# Side-chain substitutions in a minibinder against a DinB-like protein

The site considered here, on a DinB-like domain-containing protein from Bacteroidota, posed a problem of mixed chemistry. Greasy side chains and exposed glycine backbone lay beside arginines and a lysine, so a binder had to cover a nonpolar surface while accommodating positive charge. All structures and binding outcomes below were computed, and none was measured.

Target sequence: MLSFVKRLDEQLLDIEAHVIDANVRTAEISAWNVGQQLEHLLIAMTGIMRGLQRGQMPHEARKSNELRDYAFTKKSFPRGAVQAPAVALPSDSPDTKSLKRLVLKTRNRLAGIMDIPSESMMNHPILDWMTRDECIEFMTIHNDHHLAIIRDILRLRSA

Starting 90-residue binder: MKIYNSKKEFYELLAELVKDDPDFNLKDIRDLMKKIDKELGGVYVFDEKLGKYVSLEEILKDDDLFEDLAFGFAFDYYYDEGKKEWRKKQ

A model of the two together, with the target as the first chain:
């Protein structure tokens, strides 16, 4: 678990480093510009961590979930096959100041992630129930996915 | 002035107001709450964890209160594509 937390810290540095490129868009890669990719990631991490803090537990044994199984087996997400939950959709034009503020808030929240009880779970809108440790690993997978999209947006820009 | 005696009652209002919008995000929720608070001359919601009523004005000024309310809706409701509405999870 400490290795995944260290990975999340490294990913946040990478996210922060891309804030300067927020306005870059490559339509062939994504409908979202870099800033929207970053905002989505930061909102998604916030939602997962707040979901863990709600203290809710499933009433019955959790059901199988093909996307969850895929993500943890492959350590990846398929591109263009999964829509983000509505709450995690980015705003139209996130600016660098707002993104920097979200990075700071997310970093502060992550500093307390291991203080959440290990048995805590959250009911993800798409992946269903996940434990604290599954949420930590999932955030690394999800961050890698969108950071790879960001790198493609930047590499293939035609400006 | 309008008073909601639980977050659940407030969520039913949100679900009705956004029934045609499967892509209603955090910014949209914040903007709608500002509009509701203004149009109803002040709105209060009972917060079960705090054991008291909290105004939307207070919620909108406090990122933790806002995120708790907004993500609470996202955890408890889903969009039913067949019925074109937000529905409470079982």
């Amino acid at each position: 678990m400490l290795s995944f937390v260290k990975r999340l810290d490294e990913q946040l540095l990478d996210i922060e480093a891309h804030v300067i490129d927020a306005n870059v868009r490559t339509a062939e890669i994504s409908a979202w510009n870099v800033g929207q990719q970053l905002e989505h990631l930061l909102i998604a991490m916030t939602g997962i961590m707040r979901g863990l803090q709600r203290g809710q537990m499933p009433h019955e044994a959790r059901k199988s979930n093909e996307l969850r199984d895929y993500a943890f087996t492959k350590k990846s997400f398929p591109r263009g096959a999964v829509q983000a939950p509505a709450v995690a959709l980015p705003s139209d034009s996130p600016d660098t100041k707002s993104l920097k503020r979200l990075v700071l808030k997310t970093r502060n929240r992550l500093a307390g992630i291991m203080d959440i009880p290990s048995e805590s779970m959250m009911n993800h809108p798409i992946l269903d129930w996940m434990t604290r440790d599954e949420c930590i690993e999932f955030m690394t997978i999800h961050n890698d996915h969108h950071l790879a999209i960001i790198r493609d947006i930047l590499r293939l820009r035609s400006a | 002035m309008k008073i909601y005696n639980s977050k659940k009652e407030f969520y039913e209002l949100l679900a009705e107001l956004v029934k045609d919008d499967p892509d209603f995000n955090l910014k949209d929720i914040r903007d709608l709450m500002k509009k509701i608070d203004k149009e109803l001359g002040g709105v209060y919601v009972f917060d079960e964890k705090l054991g008291k009523y909290v105004s939307l004005e207070e919620i909108l000024k406090d990122d933790d209160l806002f995120e708790d309310l907004a993500f609470g809706f996202a955890f408890d409701y889903y969009y039913d594509e067949g019925k074109k509405e937000w529905r409470k999870k079982q």

In the starting model, the binder's fourth helix laid phenylalanines against the target and offered acidic groups to its basic residues. Leu26, in the binder's second helix, and the loop before it reached the target's Ile43, Val87 and Leu89. Each variant was built on the running best and compared with it, and all substitutions refer to the binder.

## p.Ala15Lys

Ala15, in the first helix, made no persistent target contact. Lysine here strongly disfavored predicted binding. It made no steady contact either, but the binder's Asn25 lost its hydrogen bond to the backbone of target Leu89. The effect may have been indirect, as the contacts did not otherwise explain it.

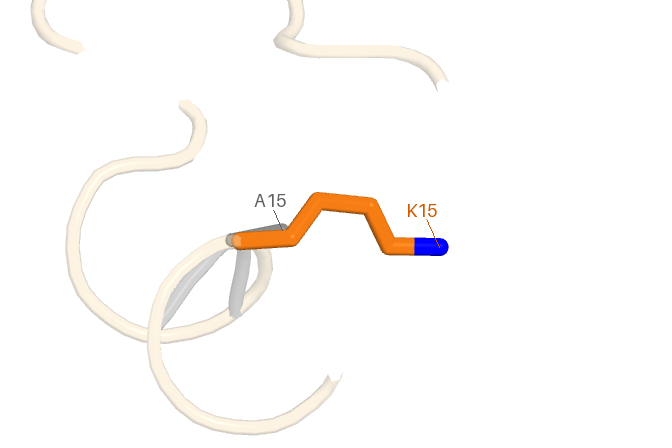
The p.Ala15Lys site, with the old side chain gray and the new one orange; target residues, blue in these close-ups, are too distant to appear. Throughout, dashed lines are the polar contacts of just the one model drawn; the discussion ignores those that don't recur across predictions.

## p.Glu67Ile/p.Phe71Tyr

In the fourth helix, Glu67 formed salt bridges with target Arg50, Lys105 and Arg109, while Phe71 rested on target Ile43, Thr46, Gly47, Arg50 and Val87. Changing both severely hurt predicted binding, and no reliable complex emerged. Either the lost charge or a hydroxyl forced into a largely nonpolar patch could have been responsible.

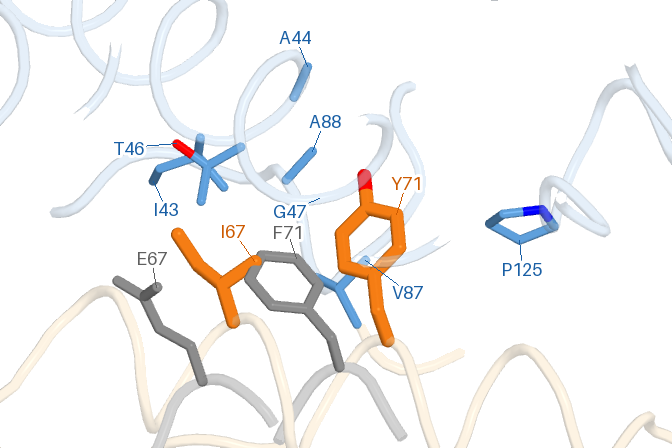
The p.Glu67Ile/p.Phe71Tyr variant near target Ile43, Thr46, Gly47 and Val87.

## p.Gly72Tyr/p.Phe75Trp

On the same helix, Gly72 only grazed target Arg54, whereas Phe75 lay against target Arg50, Gly51, Arg54 and Met122. Modelled binding deteriorated sharply, leaving the binder's placement uncertain. Both substitutions added bulk, so crowding was plausible, though neither could be singled out.

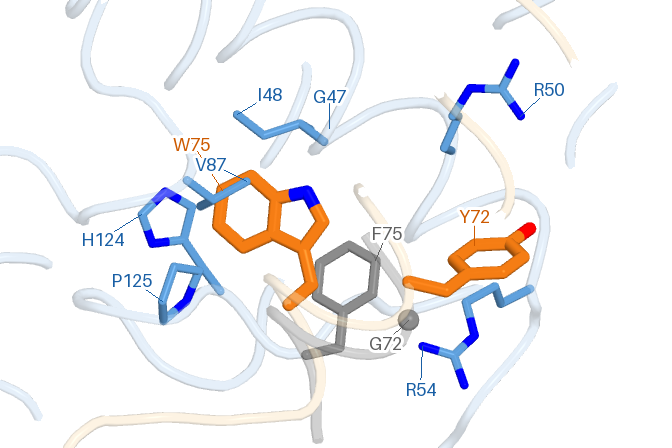
The p.Gly72Tyr/p.Phe75Trp variant near target Gly47, Arg50 and Arg54.

## p.Leu26Val

Leu26 nestled against target Ile43 and Val87. The predicted effect of valine was strongly negative, with no dependable binding mode. Although still hydrophobic, the shorter, β-branched side chain probably could not fill the same space.

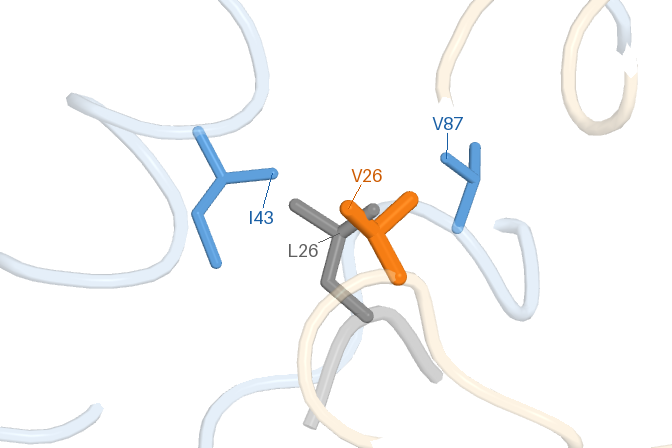
The p.Leu26Val substitution beside target Ile43 and Val87.

## p.Phe75Asp

Phe75 covered target Gly51 and the flanking Arg50 and Arg54. Aspartate at this position greatly disfavored computed binding, and no convincing complex formed. Despite the nearby positive charges, this spot appeared to need a broad nonpolar face, which can lie against glycine backbone and arginine stems.

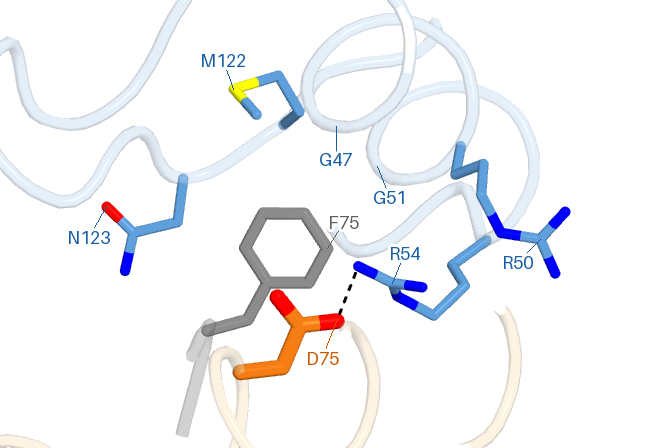
The p.Phe75Asp substitution near target Arg50, Gly51, Arg54 and Met122.

## p.Leu26Phe

This variant replaced the leucine touching target Ile43 and Val87 with an aromatic ring. It hurt predicted binding badly. Phe26 retained only Val87, and the binder's Asn25 lost its backbone hydrogen bonds to target Leu89 and Pro90. New contacts, including a salt bridge from binder Lys27 to target Asp92, did not compensate. The ring seemingly displaced the neighboring loop, suggesting that shape mattered alongside hydrophobicity.

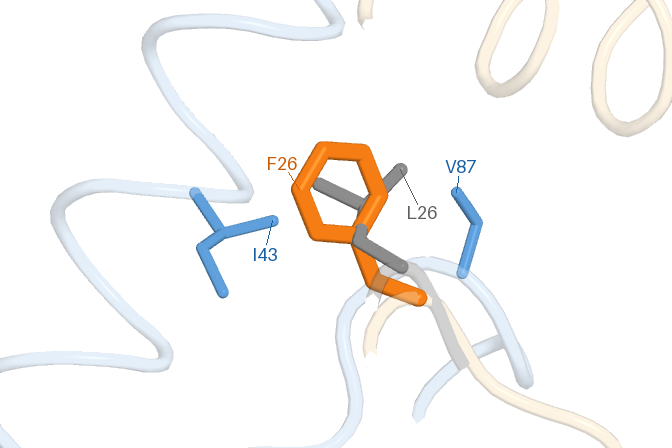
The p.Leu26Phe substitution beside target Ile43 and Val87.

## p.Asp23Asn/p.Glu85Arg

The loop residue Asp23 leaned on target Leu89, while Glu85, in a late strand, had no lasting target contact. Predicted binding improved, and this variant became the running best. Asn23 kept the Leu89 contact and added a hydrogen bond to target Gln83, whereas Arg85 stayed unengaged. A neutral amide may have suited the leucine's surroundings better than a carboxylate, but the substitutions were not tested separately.

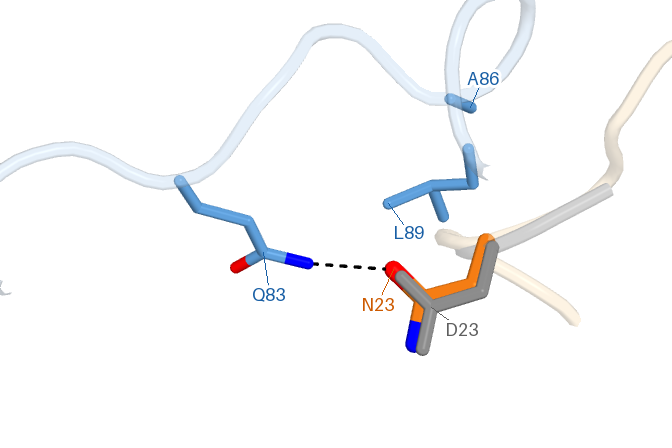
The p.Asp23Asn substitution near target Gln83, Ala86 and Leu89.

## p.Leu26Val/p.Asp63Asn

Leu26 still met target Ile43 and Val87, and Asp63, in the fourth helix, now paired with target Arg101 and Lys105. The computed effect was heavily negative, and the binder could not be placed reliably. Valine alone had done similar damage earlier, so any cost of neutralizing Asp63 remained unknown.

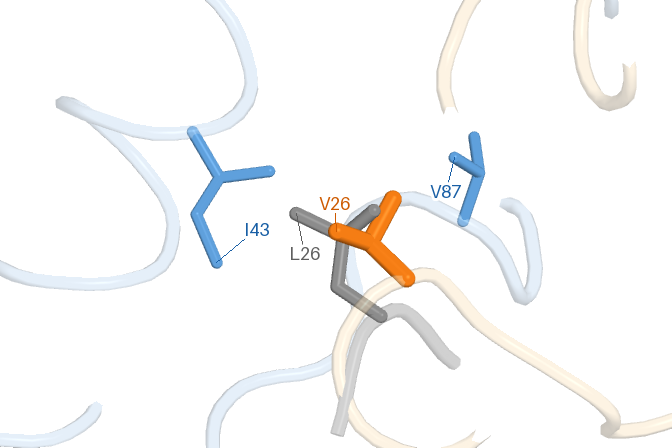
The p.Leu26Val substitution of this variant, beside target Ile43 and Val87.

## p.Leu26Gln/p.Glu67Tyr

These substitutions altered both Leu26, on target Ile43 and Val87, and Glu67, among target Arg50, Lys105 and Arg109. Together they strongly disfavored predicted binding and yielded no trustworthy complex. Glutamine brought polarity to a greasy contact and tyrosine removed a complementary charge, so either might have sufficed.

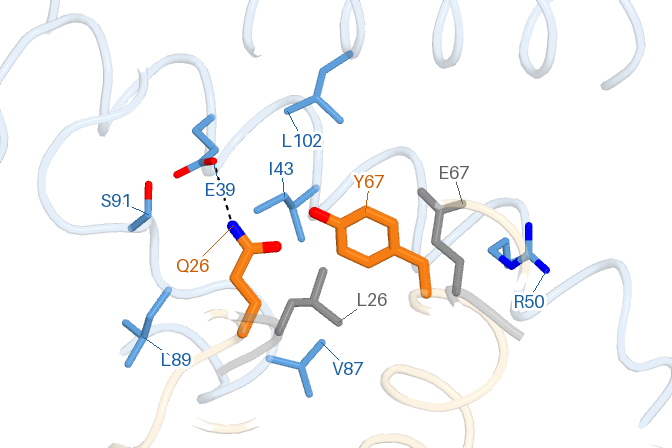
The p.Leu26Gln/p.Glu67Tyr variant near target Ile43, Arg50 and Val87.

## p.Asn25Asp/p.Asp68Ser

The loop residue Asn25 hydrogen-bonded to the backbone of target Leu89, and Asp68, in the fourth helix, formed a salt bridge with target Arg50. The pair of changes seriously hurt modelled binding, leaving no well-defined arrangement. Aspartate lacks the amide's hydrogen-bond donor and serine carries no charge, and either loss could have contributed.

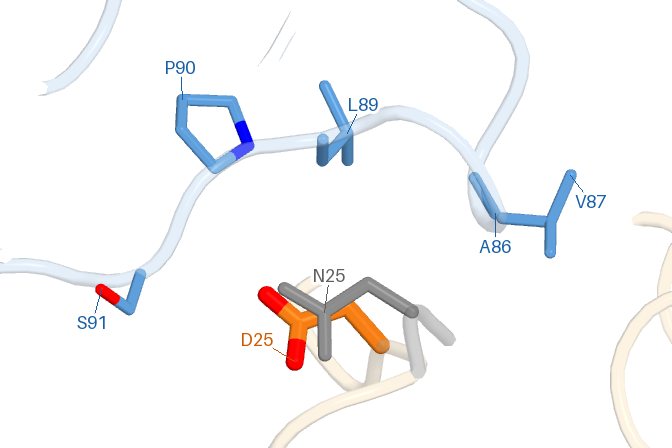
The p.Asn25Asp substitution near target Val87, Leu89 and Pro90.

## p.Leu26Ile/p.Asp64Tyr

Leu26 sat against target Ile43 and Val87, while Asp64, in the fourth helix, paired with target Arg50. Predicted binding deteriorated greatly, and no credible complex was obtained. Isoleucine shares valine's β-branch and may have fitted poorly, but the simultaneous loss of an acid prevented attribution.

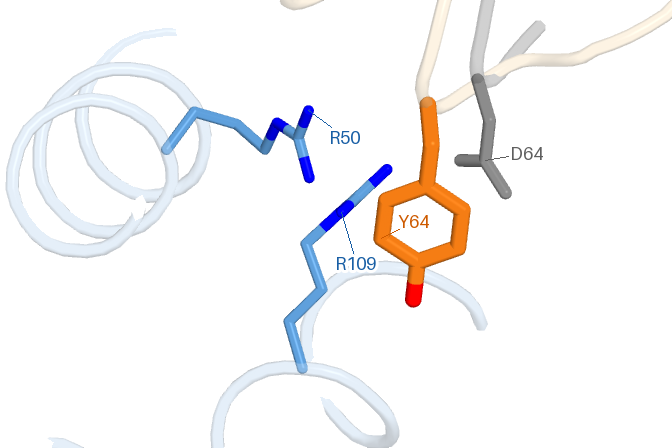
The p.Asp64Tyr substitution near target Arg50 and Arg109.

## p.Glu67Leu

Here only Glu67, the partner of target Arg50, Lys105 and Arg109, was changed. The predicted effect was markedly negative. Leu67 still touched Arg50 but could form no salt bridges, and the binder's Phe75 lost contact with that arginine. Packing apparently could not replace charge, consistent with the earlier variants carrying isoleucine or tyrosine here.

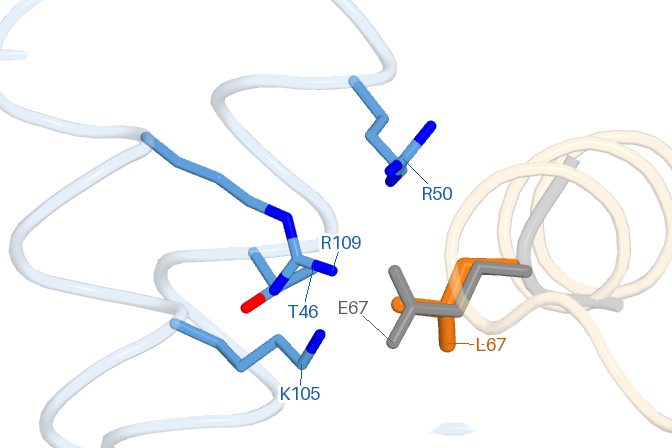
The p.Glu67Leu substitution near target Arg50, Lys105 and Arg109.

## p.Asn23Ile/p.Lys89Ile

Asn23 touched target Leu89 and hydrogen-bonded to target Gln83, while the binder's Lys89, in its terminal loop, had no steady partner. The isoleucines disfavored predicted binding, though less severely than the preceding change. Ile23 kept the Leu89 contact without the hydrogen bond, and Ile89 remained unengaged. The missing bond may have mattered, although the other substitution could not be excluded.

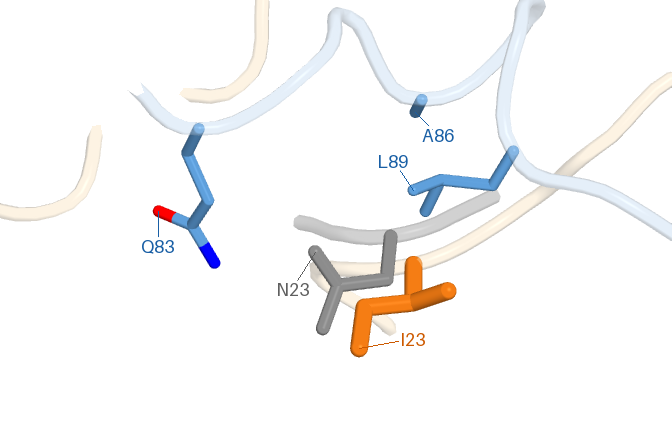
The p.Asn23Ile substitution near target Gln83, Ala86 and Leu89.

## p.Ile36Leu/p.Ala74Tyr

Ile36, in the second helix, made no persistent target contact, and Ala74, in the fourth, touched target Val87. The substitutions helped predicted binding, and both joined the running best. Leu36 remained outside the interface, while Tyr74 covered target Ala86 as well as Val87. Broader nonpolar packing was a plausible cause, although the tyrosine was never tested alone.

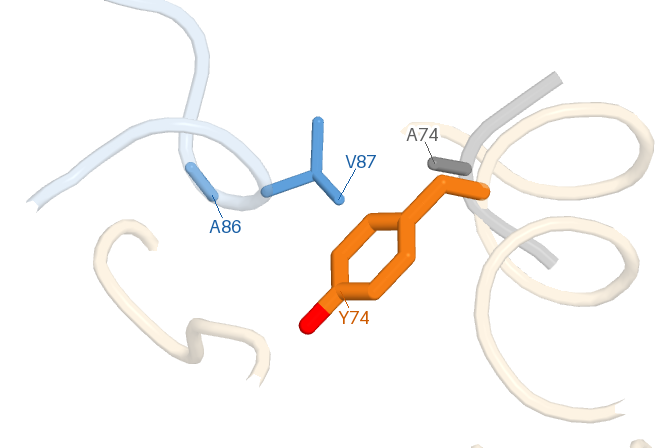
The p.Ala74Tyr substitution beside target Ala86 and Val87.

## p.Ile29Met

Ile29, also in the second helix, had no regular contact with the target. With methionine, computed binding improved, and the substitution was kept. Met29 gained no steady target contact, and the binder's Phe71 ceased to touch target Ile43. The contacts did not explain the gain, which may have reflected packing within the binder.

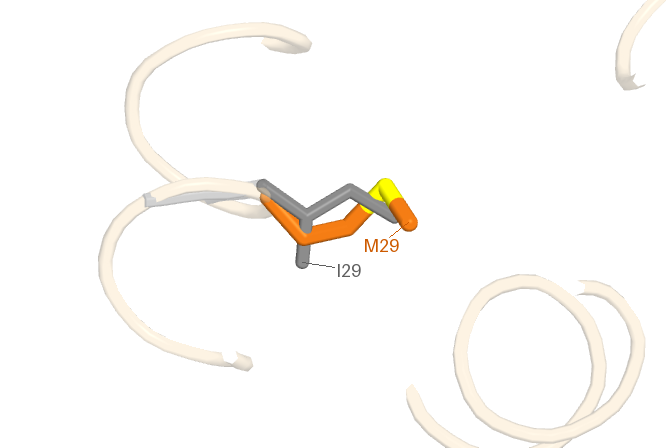
The p.Ile29Met site, with no target residue near enough to be drawn.

## The final design and the target's preferences

The best design carried p.Asp23Asn/p.Ile29Met/p.Ile36Leu/p.Ala74Tyr/p.Glu85Arg. It was predicted to bind far better than the starting design, with a confidently modelled interface.

Final sequence: MKIYNSKKEFYELLAELVKDDPNFNLKDMRDLMKKLDKELGGVYVFDEKLGKYVSLEEILKDDDLFEDLAFGFYFDYYYDEGKKRWRKKQ

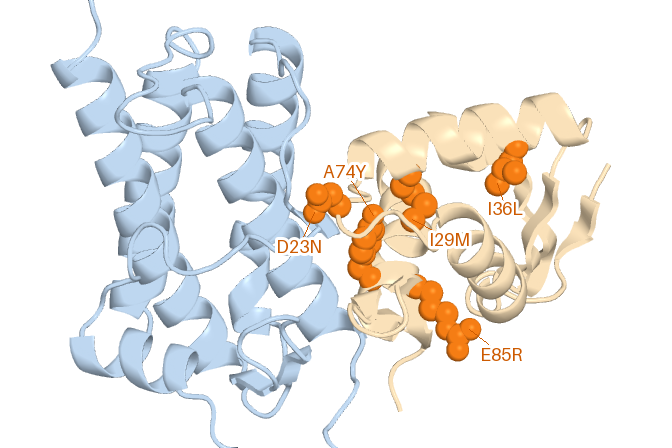
The final complex, with the target pale blue, the binder pale orange and the substituted side chains as orange spheres.

The predictions favored a closely fitted nonpolar center bordered by acids. Substitutions made singly gave the clearest support for leucine at binder position 26, against target Ile43 and Val87; phenylalanine at 75, over target Gly51; and glutamate at 67, facing target Arg50 and Lys105. The binder's Phe71 completed the center over target Thr46 and Gly47, while its Asp63, Asp64, Asp68 and Asp76 met target Arg101, Arg109, Arg50 and Arg54, respectively, although none was varied alone.

At the rim, evidence from paired substitutions favored a binder with tyrosine at 74, on target Val87, and asparagines at 23 and 25, beside target Leu89. The hydrogen bond from Asn25 to the target backbone persisted in the final model, whereas that from Asn23 to target Gln83 did not. The predictions argued against shrinking or enlarging the binder's Leu26, putting an acid at 75, exchanging the charge at 67 for a hydrophobe, or introducing lysine at 15, even though that position made no steady contact with the target.